# A nanobody against a DUF2185 protein

The starting design is a 123-residue nanobody with no reliably predicted way of sitting on its target, a DUF2185 domain-containing protein from Bacteroidota. All structures and binding effects described here come from computer modelling rather than measurement.

Target sequence: MSKQFKENLDTAVFTSNYIMKENYPVVYVVHHEDGTWDFWGEQIIDESEIIVVSLRQILDIDPTILELNDLPVAFTAMRKSREDPWMVASKN

Starting nanobody: QVQLQESGGGLVQPGGSLRLSCAASGDFLSAWAVGWYRQAPGHQRELVAVKITGSEPTYTESVKGRFTISRDNARKMVYLQMNSLKPEDTAVYYCNAKKLISGSPGGDYSSYWGQGTQVTVSS

Predicted starting complex, target first:
Amino acid sequence: MSKQFKENLDTAVFTSNYIMKENYPVVYVVHHEDGTWDFWGEQIIDESEIIVVSLRQILDIDPTILELNDLPVAFTAMRKSREDPWMVASKN
Amino acid sequence: QVQLQESGGGLVQPGGSLRLSCAASGDFLSAWAVGWYRQAPGHQRELVAVKITGSEPTYTESVKGRFTISRDNARKMVYLQMNSLKPEDTAVYYCNAKKLISGSPGGDYSSYWGQGTQVTVSS
């Protein structure tokens, strides 16, 4: 079977203008206890840079995110670049 | 810390309206986003509406034009005005506030949740 997220592709997720508008790579992913997902670059962000998009939009920008389809709630994943492997850790 | 408590849920007929309230205590003013989520039996909790500071609210498609989120910083309140209610809107509604974790890369944040209020839209 091909990889896929459990969430509907129209699911709202958080990210930043750096990711969606400036083409920085996603290098930090959070799957929160409540089931929500965040997708971040390396930048330290103020709140004006935060936006809501669909999970579909994230996967369109970066298909390698599919590698995290089974990341459990309360876990994070980090990598140095789009070409590096994900390093997974519990938030706690 | 932020504590949140919802109110205003209840039983309403299709086409009716409800206004949900969320009273906040603690450090509410530093939250960069406030929102409403809902969860129906057998479903994942889903975003309904979110208000990010400095931005227009964002709504899930099924409620656009019917629901309005607002934030009153002076009173430490978040509201959800729900109009033209449909049976598919039946769920427990949760208030949410998000605060950035200082010094973290990205938009890493803590979430604070209320205990929820039941909205039932029934024939």
């Amino acid at each position: 079977m091909s990889k896929q997220f459990k969430e509907n592709l129209d699911t709202a997720v958080f990210t930043s203008n750096y990711i969606m508008k400036e083409n920085y790579p996603v290098v930090y992913v959070v799957h929160h206890e409540d089931g929500t997902w965040d997708f971040w670059g390396e930048q330290i962000i103020d709140e004006s840079e935060i936006i809501v998009v669909s999970l579909r939009q994230i996967l369109d920008i970066d298909p390698t995110i599919l590698e995290l389809n089974d990341l459990p709630v309360a876990f994070t994943a980090m990598r140095k670049s789009r070409e590096d492997p994900w390093m997974v850790a519990s938030k706690n | 810390q932020v504590q949140l408590q919802e109110s205003g849920g209840g039983l309403v007929q299709p086409g009716g309206s409800l206004r949900l309230s969320c009273a906040a205590s603690g450090d509410f003013l530093s939250a960069w986003a406030v929102g409403w989520y809902r969860q129906a039996p057998g479903h994942q909790r889903e975003l309904v509406a979110v208000k990010i500071t400095g931005s227009e609210p964002t709504y899930t498609e099924s409620v656009k034009g019917r629901f309005t989120i607002s934030r009153d910083n002076a009173r430490k309140m978040v509201y959800l005005q729900m109009n033209s209610l449909k049976p598919e809107d039946t769920a427990v509604y949760y208030c949410n506030a998000k605060k950035l974790i200082s010094g973290s890369p990205g938009g890493d944040y803590s979430s604070y949740w209320g205990q929820g209020t039941q909205v039932t839209v029934s024939s």

Residues are numbered consecutively along each chain, without an antibody numbering scheme. Every edit is to the binder, and each variant is compared with the current lead, initially the starting design.

## The binding loops

Does binding get worse or better with Thr58Ile in CDR2 plus Gly106Met and Tyr109Ile in CDR3?

Most likely neither. All three positions receive hydrophobic side chains, but the nanobody still has no dependable placement, so there are no contacts to interpret. The starting design stays.

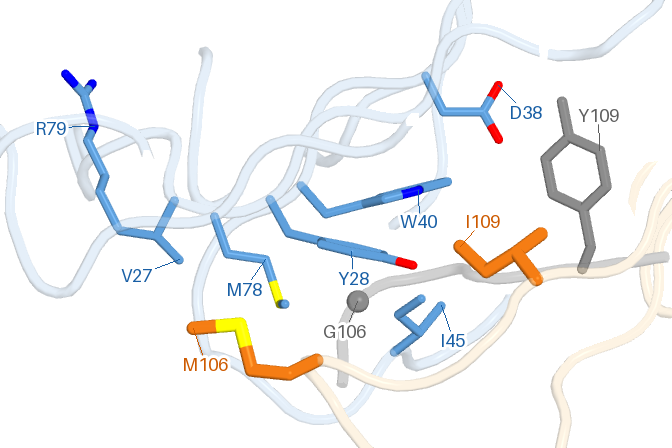
Tyr109Ile and Gly106Met are shown with old side chains in gray, new ones in orange, and target residues including Tyr28, Asp38 and Trp40 in blue. The close-ups each come from a single predicted structure, whose polar contacts are dashed; the discussion ignores those that don't recur across predictions.

What is the expected effect of Gly107Asn on binding?

It is expected to have essentially none. This CDR3 edit puts a polar amide on a flexible position, but the pose is uncertain both before and after, and the edit is dropped.

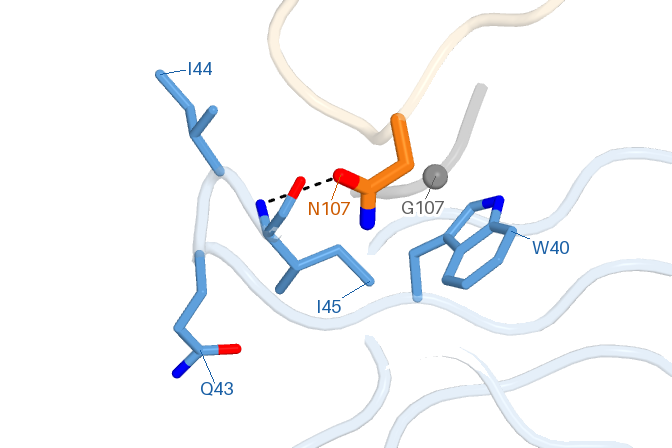
Gly107Asn appears with target Trp40, Gln43, Ile44 and Ile45.

Would Thr58Val hurt how this binder sticks to the target?

No, it likely has no real effect. Valine keeps threonine's branched shape while trading a hydroxyl for a methyl. No clear binding position emerges, and threonine stays.

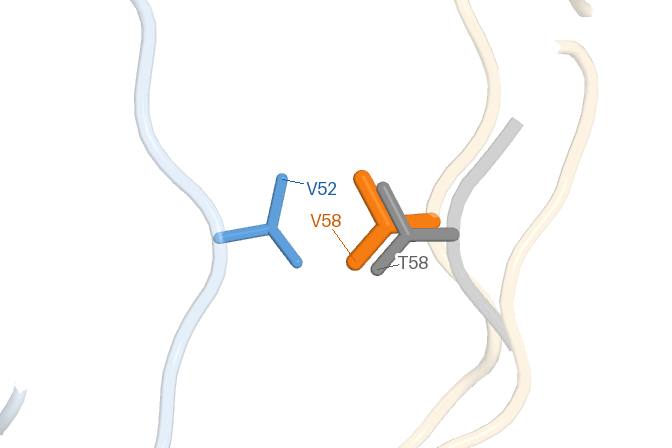
Thr58Val is drawn with the target's Val52.

Does Ile52Val, in CDR2, damage binding?

It doesn't; predicted binding is about level. Shortening the side chain by one carbon leaves the complex unresolved, so the starting design remains the current lead.

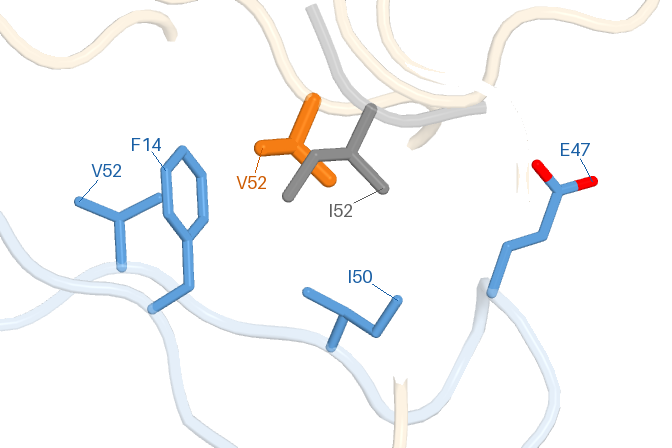
Ile52Val is shown with target Phe14, Glu47, Ile50 and Val52.

Should Trp32Phe in CDR1 with Ser104Met in CDR3 be considered a gain-of-binding variant?

Yes, it is predicted to gain binding, and a credible pose appears. Binder Phe32 rests against target Glu47 and Ile50, while binder Met104 only grazes target Ile44. The smaller ring may fit where tryptophan cannot, though the two edits are not tested separately. Both are carried forward.

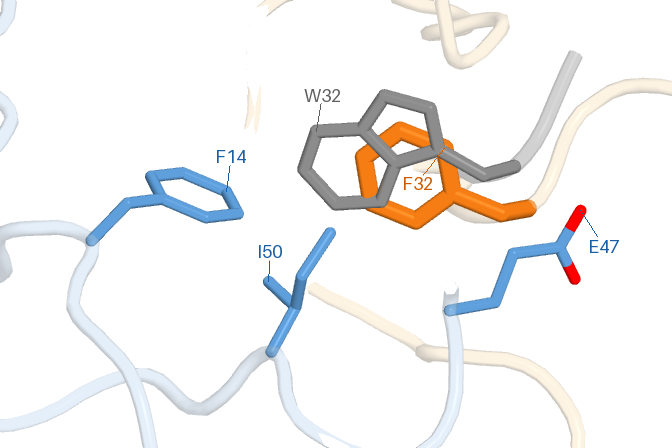
Trp32Phe appears with target Phe14, Glu47 and Ile50.

## The surface around target Ile50 and Gln43

Does combining Phe32Leu, Gly106Ile and Gly107Ser help or hurt?

It hurts, by prediction. In the current lead, Phe32 lies against target Glu47 and Ile50, Gly106 forms a backbone-to-backbone hydrogen bond with target Gln43, and Gly107 brushes target Trp40 and Ile45. The variant has no trustworthy pose and is discarded. Losing the ring, stiffening the glycine pair, or both could be responsible.

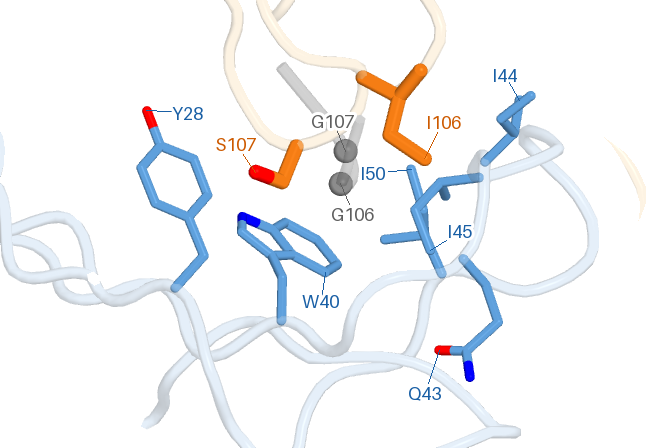
Gly106Ile and Gly107Ser are drawn with target residues including Trp40, Gln43 and Ile45.

Is binding worse or better with Ile52Val, Met104Ala and Pro105Arg?

Better, most likely. Where proline only skims target Tyr28 and residues 42 to 44, Arg105 packs against target Tyr28 and Met78. The binder's Val52 keeps target Ile50 but gives up Ile51, and Ala104 touches target Ile44 as lightly as methionine does. Framework Tyr37 and Leu47 lose their packing with target Thr36 and Ala12, respectively.

Arginine's reach and positive charge plausibly suit this acidic target, but no single edit can be credited. All three enter the current lead.

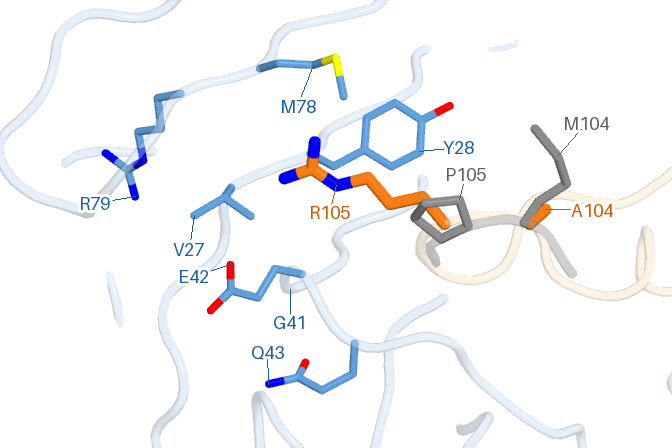
Pro105Arg and Met104Ala appear with target residues including Tyr28, Glu42 and Met78.

What effect on binding is expected from Val52Asp, Gly103Asp and Gly106Ser?

They are expected to diminish it greatly. Beforehand, binder Val52 meets target Ile50, Gly103 grazes target Ile44, and Gly106 bonds to the backbone of target Gln43; afterward, the nanobody cannot be placed reliably. A charge beside hydrophobic Ile50, or two extra carboxylates near an acidic surface, may be costly, and the serine could contribute too. None is kept.

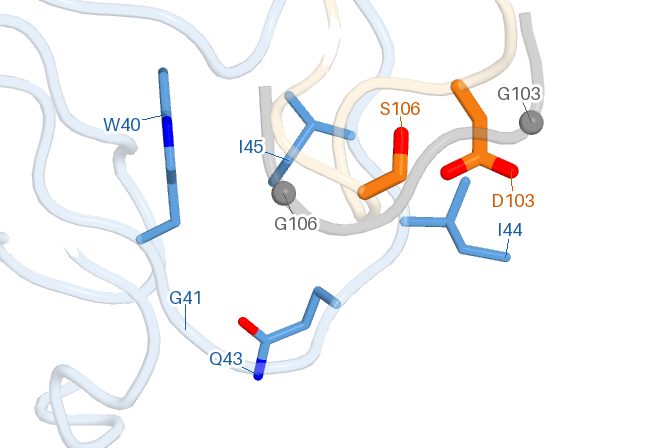
Gly106Ser and Gly103Asp are shown with target Trp40, Gln43 and Ile44, with the variant laid onto the earlier design's pose.

## CDR3 beside target Tyr28 and Trp40

Would Leu100Met with Gly107His hurt the binder's hold on the target?

Yes, the pair is predicted to hurt. Met100 retains leucine's contacts with target Glu47 and Ile50 but loses Asp46. His107 presses against target Tyr28 and Trp40, where glycine makes only light contact with Trp40 and Ile45.

Meanwhile, binder Gly106 loses its bond to target Gln43, and binder Asp108 loses its hydrogen bond and packing with target Tyr28. The added bulk may displace neighboring loop residues. The current lead stands.

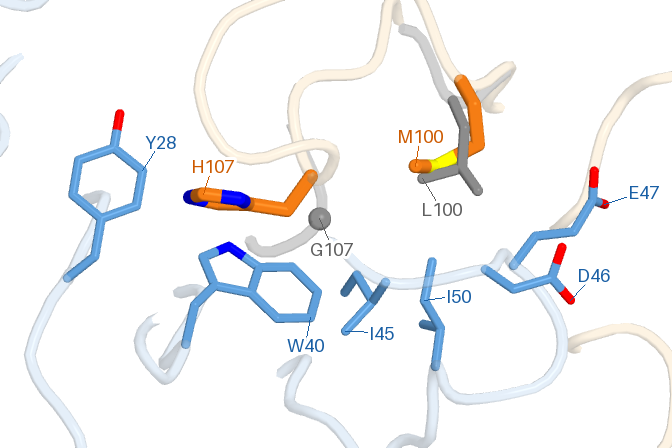
Leu100Met and Gly107His appear with target residues including Tyr28, Trp40, Asp46 and Glu47.

Does Gly106Tyr damage binding to the target?

It doesn't; computed binding holds steady. The backbone bond to target Gln43 gives way to packing against target Tyr28, Gly41, Glu42 and Met78, while binder Leu100 loses target Asp46. The ring's new contacts seem to offset those losses, so glycine is replaceable here. With no clear gain, the edit is not adopted.

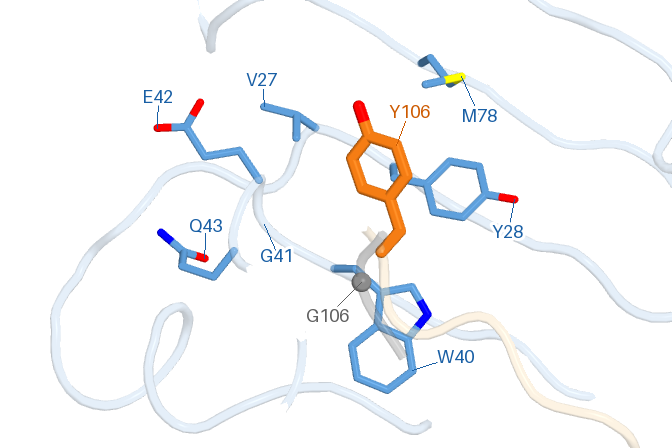
Gly106Tyr is drawn with target residues including Tyr28, Glu42, Gln43 and Met78.

Do Thr53Met, Thr58Val and Gly106Val make a gain-of-binding variant?

No, it loses binding in the prediction. The CDR2 contacts look unchanged: position 53 still brushes target Glu47, and position 58 still rests on target Val52. Val106 exchanges the bond to target Gln43 for packing on target Trp40, Ile45 and Ile50. Binder Leu100 and Asp108 stop packing against target Asp46 and Tyr28, respectively.

Valine, branched close to the backbone, may distort the loop in a way tyrosine does not, although the CDR2 edits cannot be ruled out. All three are dropped.

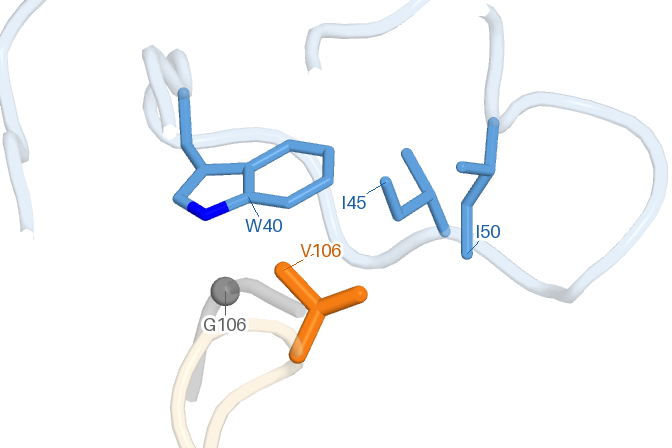
Gly106Val is shown with target Trp40, Ile45 and Ile50, with the old binder laid onto the new pose.

## The patch around target Phe14 and Ile50

Does Phe32Leu on its own help or hurt?

It is predicted to hurt badly. Phenylalanine lies against target Glu47 and Ile50, whereas with leucine the whole pose becomes uncertain. Since both are hydrophobic, this isolated edit suggests that the site needs the ring's broad, flat shape. Phe32 stays.

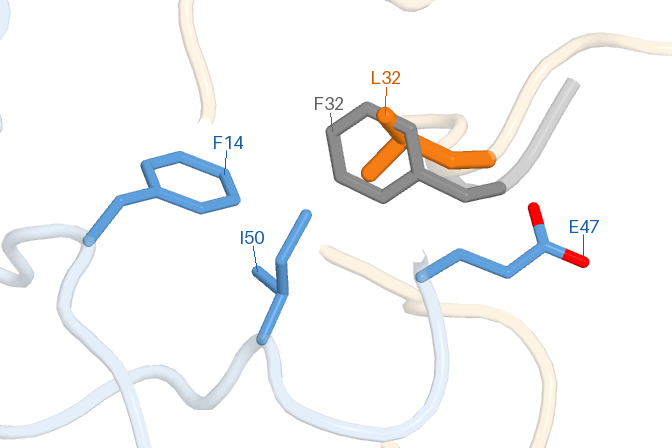
Phe32Leu appears with target Phe14, Glu47 and Ile50.

Does binding get worse or better with Val52Ile and Gly107Val?

Worse, most likely. Binder Ile52 regains target Ile51 alongside Ile50, and Val107 turns glycine's light touch into packing on target Trp40, Ile45 and Ile50. However, binder Leu100 loses target Asp46, and binder Asp108 loses both its bond and its packing with target Tyr28.

The His107 variant shows the same losses, hinting that a side chain at 107 pushes CDR3 out of place, though neither variant isolates that position. Neither edit is retained.

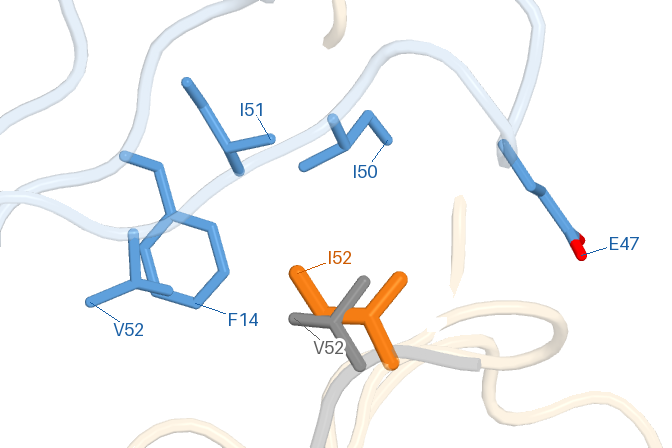
Val52Ile is drawn with target residues including Phe14, Ile50 and Ile51.

What is the expected effect of Val52Arg, Lys98Glu and Gly103Ser together?

They are expected to weaken binding severely. In the current lead, Val52 sits against target Ile50, Lys98 lies on target Phe14, and Gly103 skims target Ile44. The variant has no convincing placement and is set aside.

As with aspartate, a charged residue at binder position 52 may suit its hydrophobic surroundings poorly. Reversing the charge at 98 against an acidic target is another possible cause.

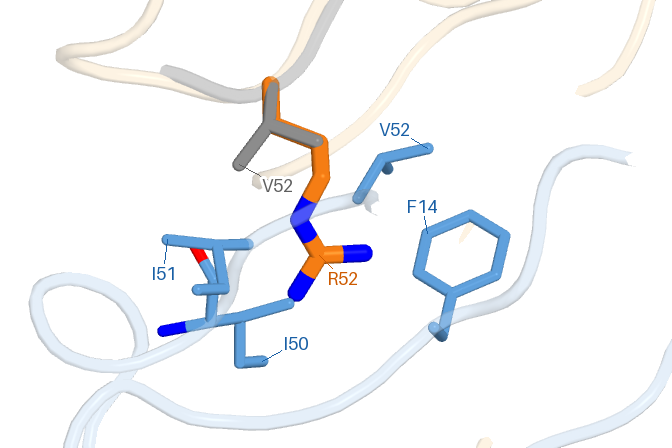
Val52Arg is shown with target Phe14, Ile50, Ile51 and Val52, with the variant laid onto the earlier design's pose.

## CDR3 along target Tyr28 and residues 42 to 47

Would Asp108Arg hurt how the nanobody sticks?

No, it should actually help, according to the prediction. Arginine hydrogen-bonds to and packs against target Tyr28, as aspartate does, so those contacts alone do not explain the gain. Nearby, binder Arg105 gains packing against target Glu42. Replacing a negative charge with a positive one probably complements the acidic target better. This variant becomes the current lead.

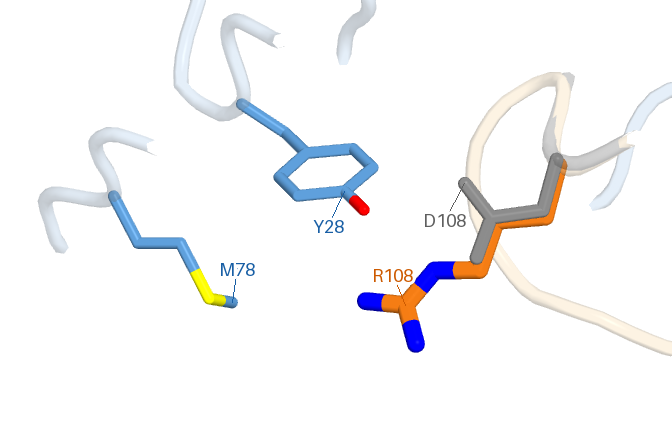
Asp108Arg appears with target Tyr28 and Met78.

Does Leu100Lys damage binding?

It doesn't; modelled binding improves. Leucine packs against target Asp46, Glu47 and Ile50, whereas lysine lies along Ile45, Asp46 and Glu47 and hydrogen-bonds to the backbone of Ile45. Binder Tyr109 also gains packing with target Trp40.

In exchange, binder Val50 and Val52 stop packing against target Val52 and Ile50, respectively, and binder Arg108 loses its hydrogen bond to target Tyr28. Lysine may outweigh these losses by offering both a hydrocarbon stem for packing and a positive tip near acidic residues. The edit is kept.

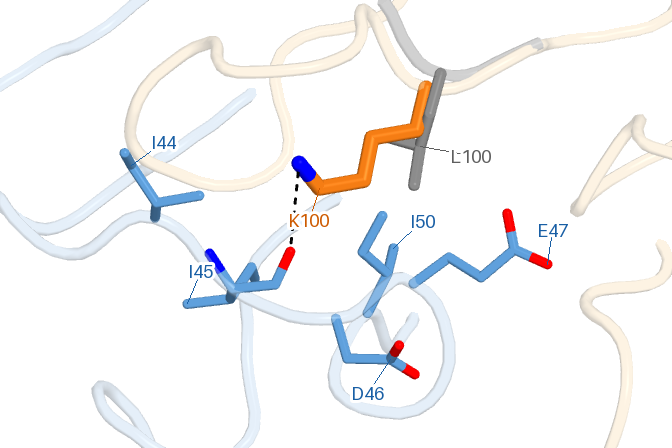
Leu100Lys is drawn with target Ile44, Ile45, Asp46, Glu47 and Ile50.

## The whole interface

The best design overall differs from the start by Trp32Phe, Ile52Val, Leu100Lys, Ser104Ala, Pro105Arg and Asp108Arg. It is predicted to bind far better than the starting nanobody, and its interface is modelled with confidence.

Final nanobody: QVQLQESGGGLVQPGGSLRLSCAASGDFLSAFAVGWYRQAPGHQRELVAVKVTGSEPTYTESVKGRFTISRDNARKMVYLQMNSLKPEDTAVYYCNAKKKISGARGGRYSSYWGQGTQVTVSS

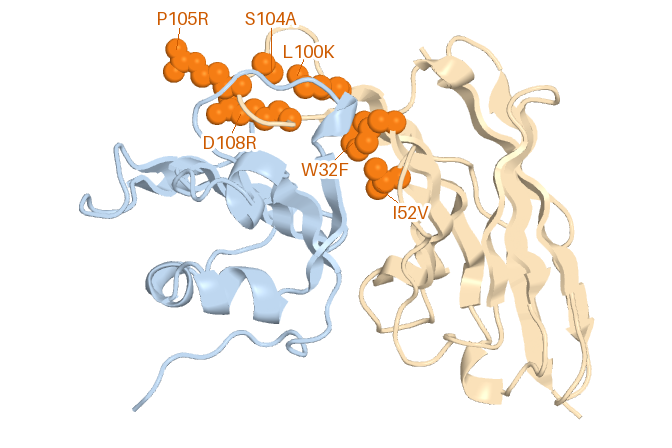
The final complex shows the target in pale blue and the binder in pale orange, with side chains that differ from the start as orange spheres.

The predictions favor phenylalanine at binder position 32, where its ring meets target Phe14, Glu47 and Ile50. They also favor long, positively charged side chains in CDR3. Lys98 rests on target Phe14, Lys100 runs along target Ile45 to Glu47, Arg105 forms a salt bridge with target Glu42, and Arg108 lies against target Tyr28.

Other unchanged residues complete the modelled interface. Binder Tyr109 hydrogen-bonds to target His32 and Asp38 and packs against both, as well as Trp40, while binder Thr58 meets target Val52. From the framework, Tyr37 hydrogen-bonds to target Thr36 and Trp113 rests on target Asp34. Glycine remains a sound choice at binder positions 106 and 107, with Gly106 bonding to the backbone of target Gln43, although tyrosine is tolerated at 106.

The clearest thing to avoid is leucine at binder position 32. More tentatively, because the evidence comes from combined edits, the predictions disfavor a charge at binder position 52, added acidic residues in CDR3, valine or isoleucine at 106, and larger residues in place of Gly107.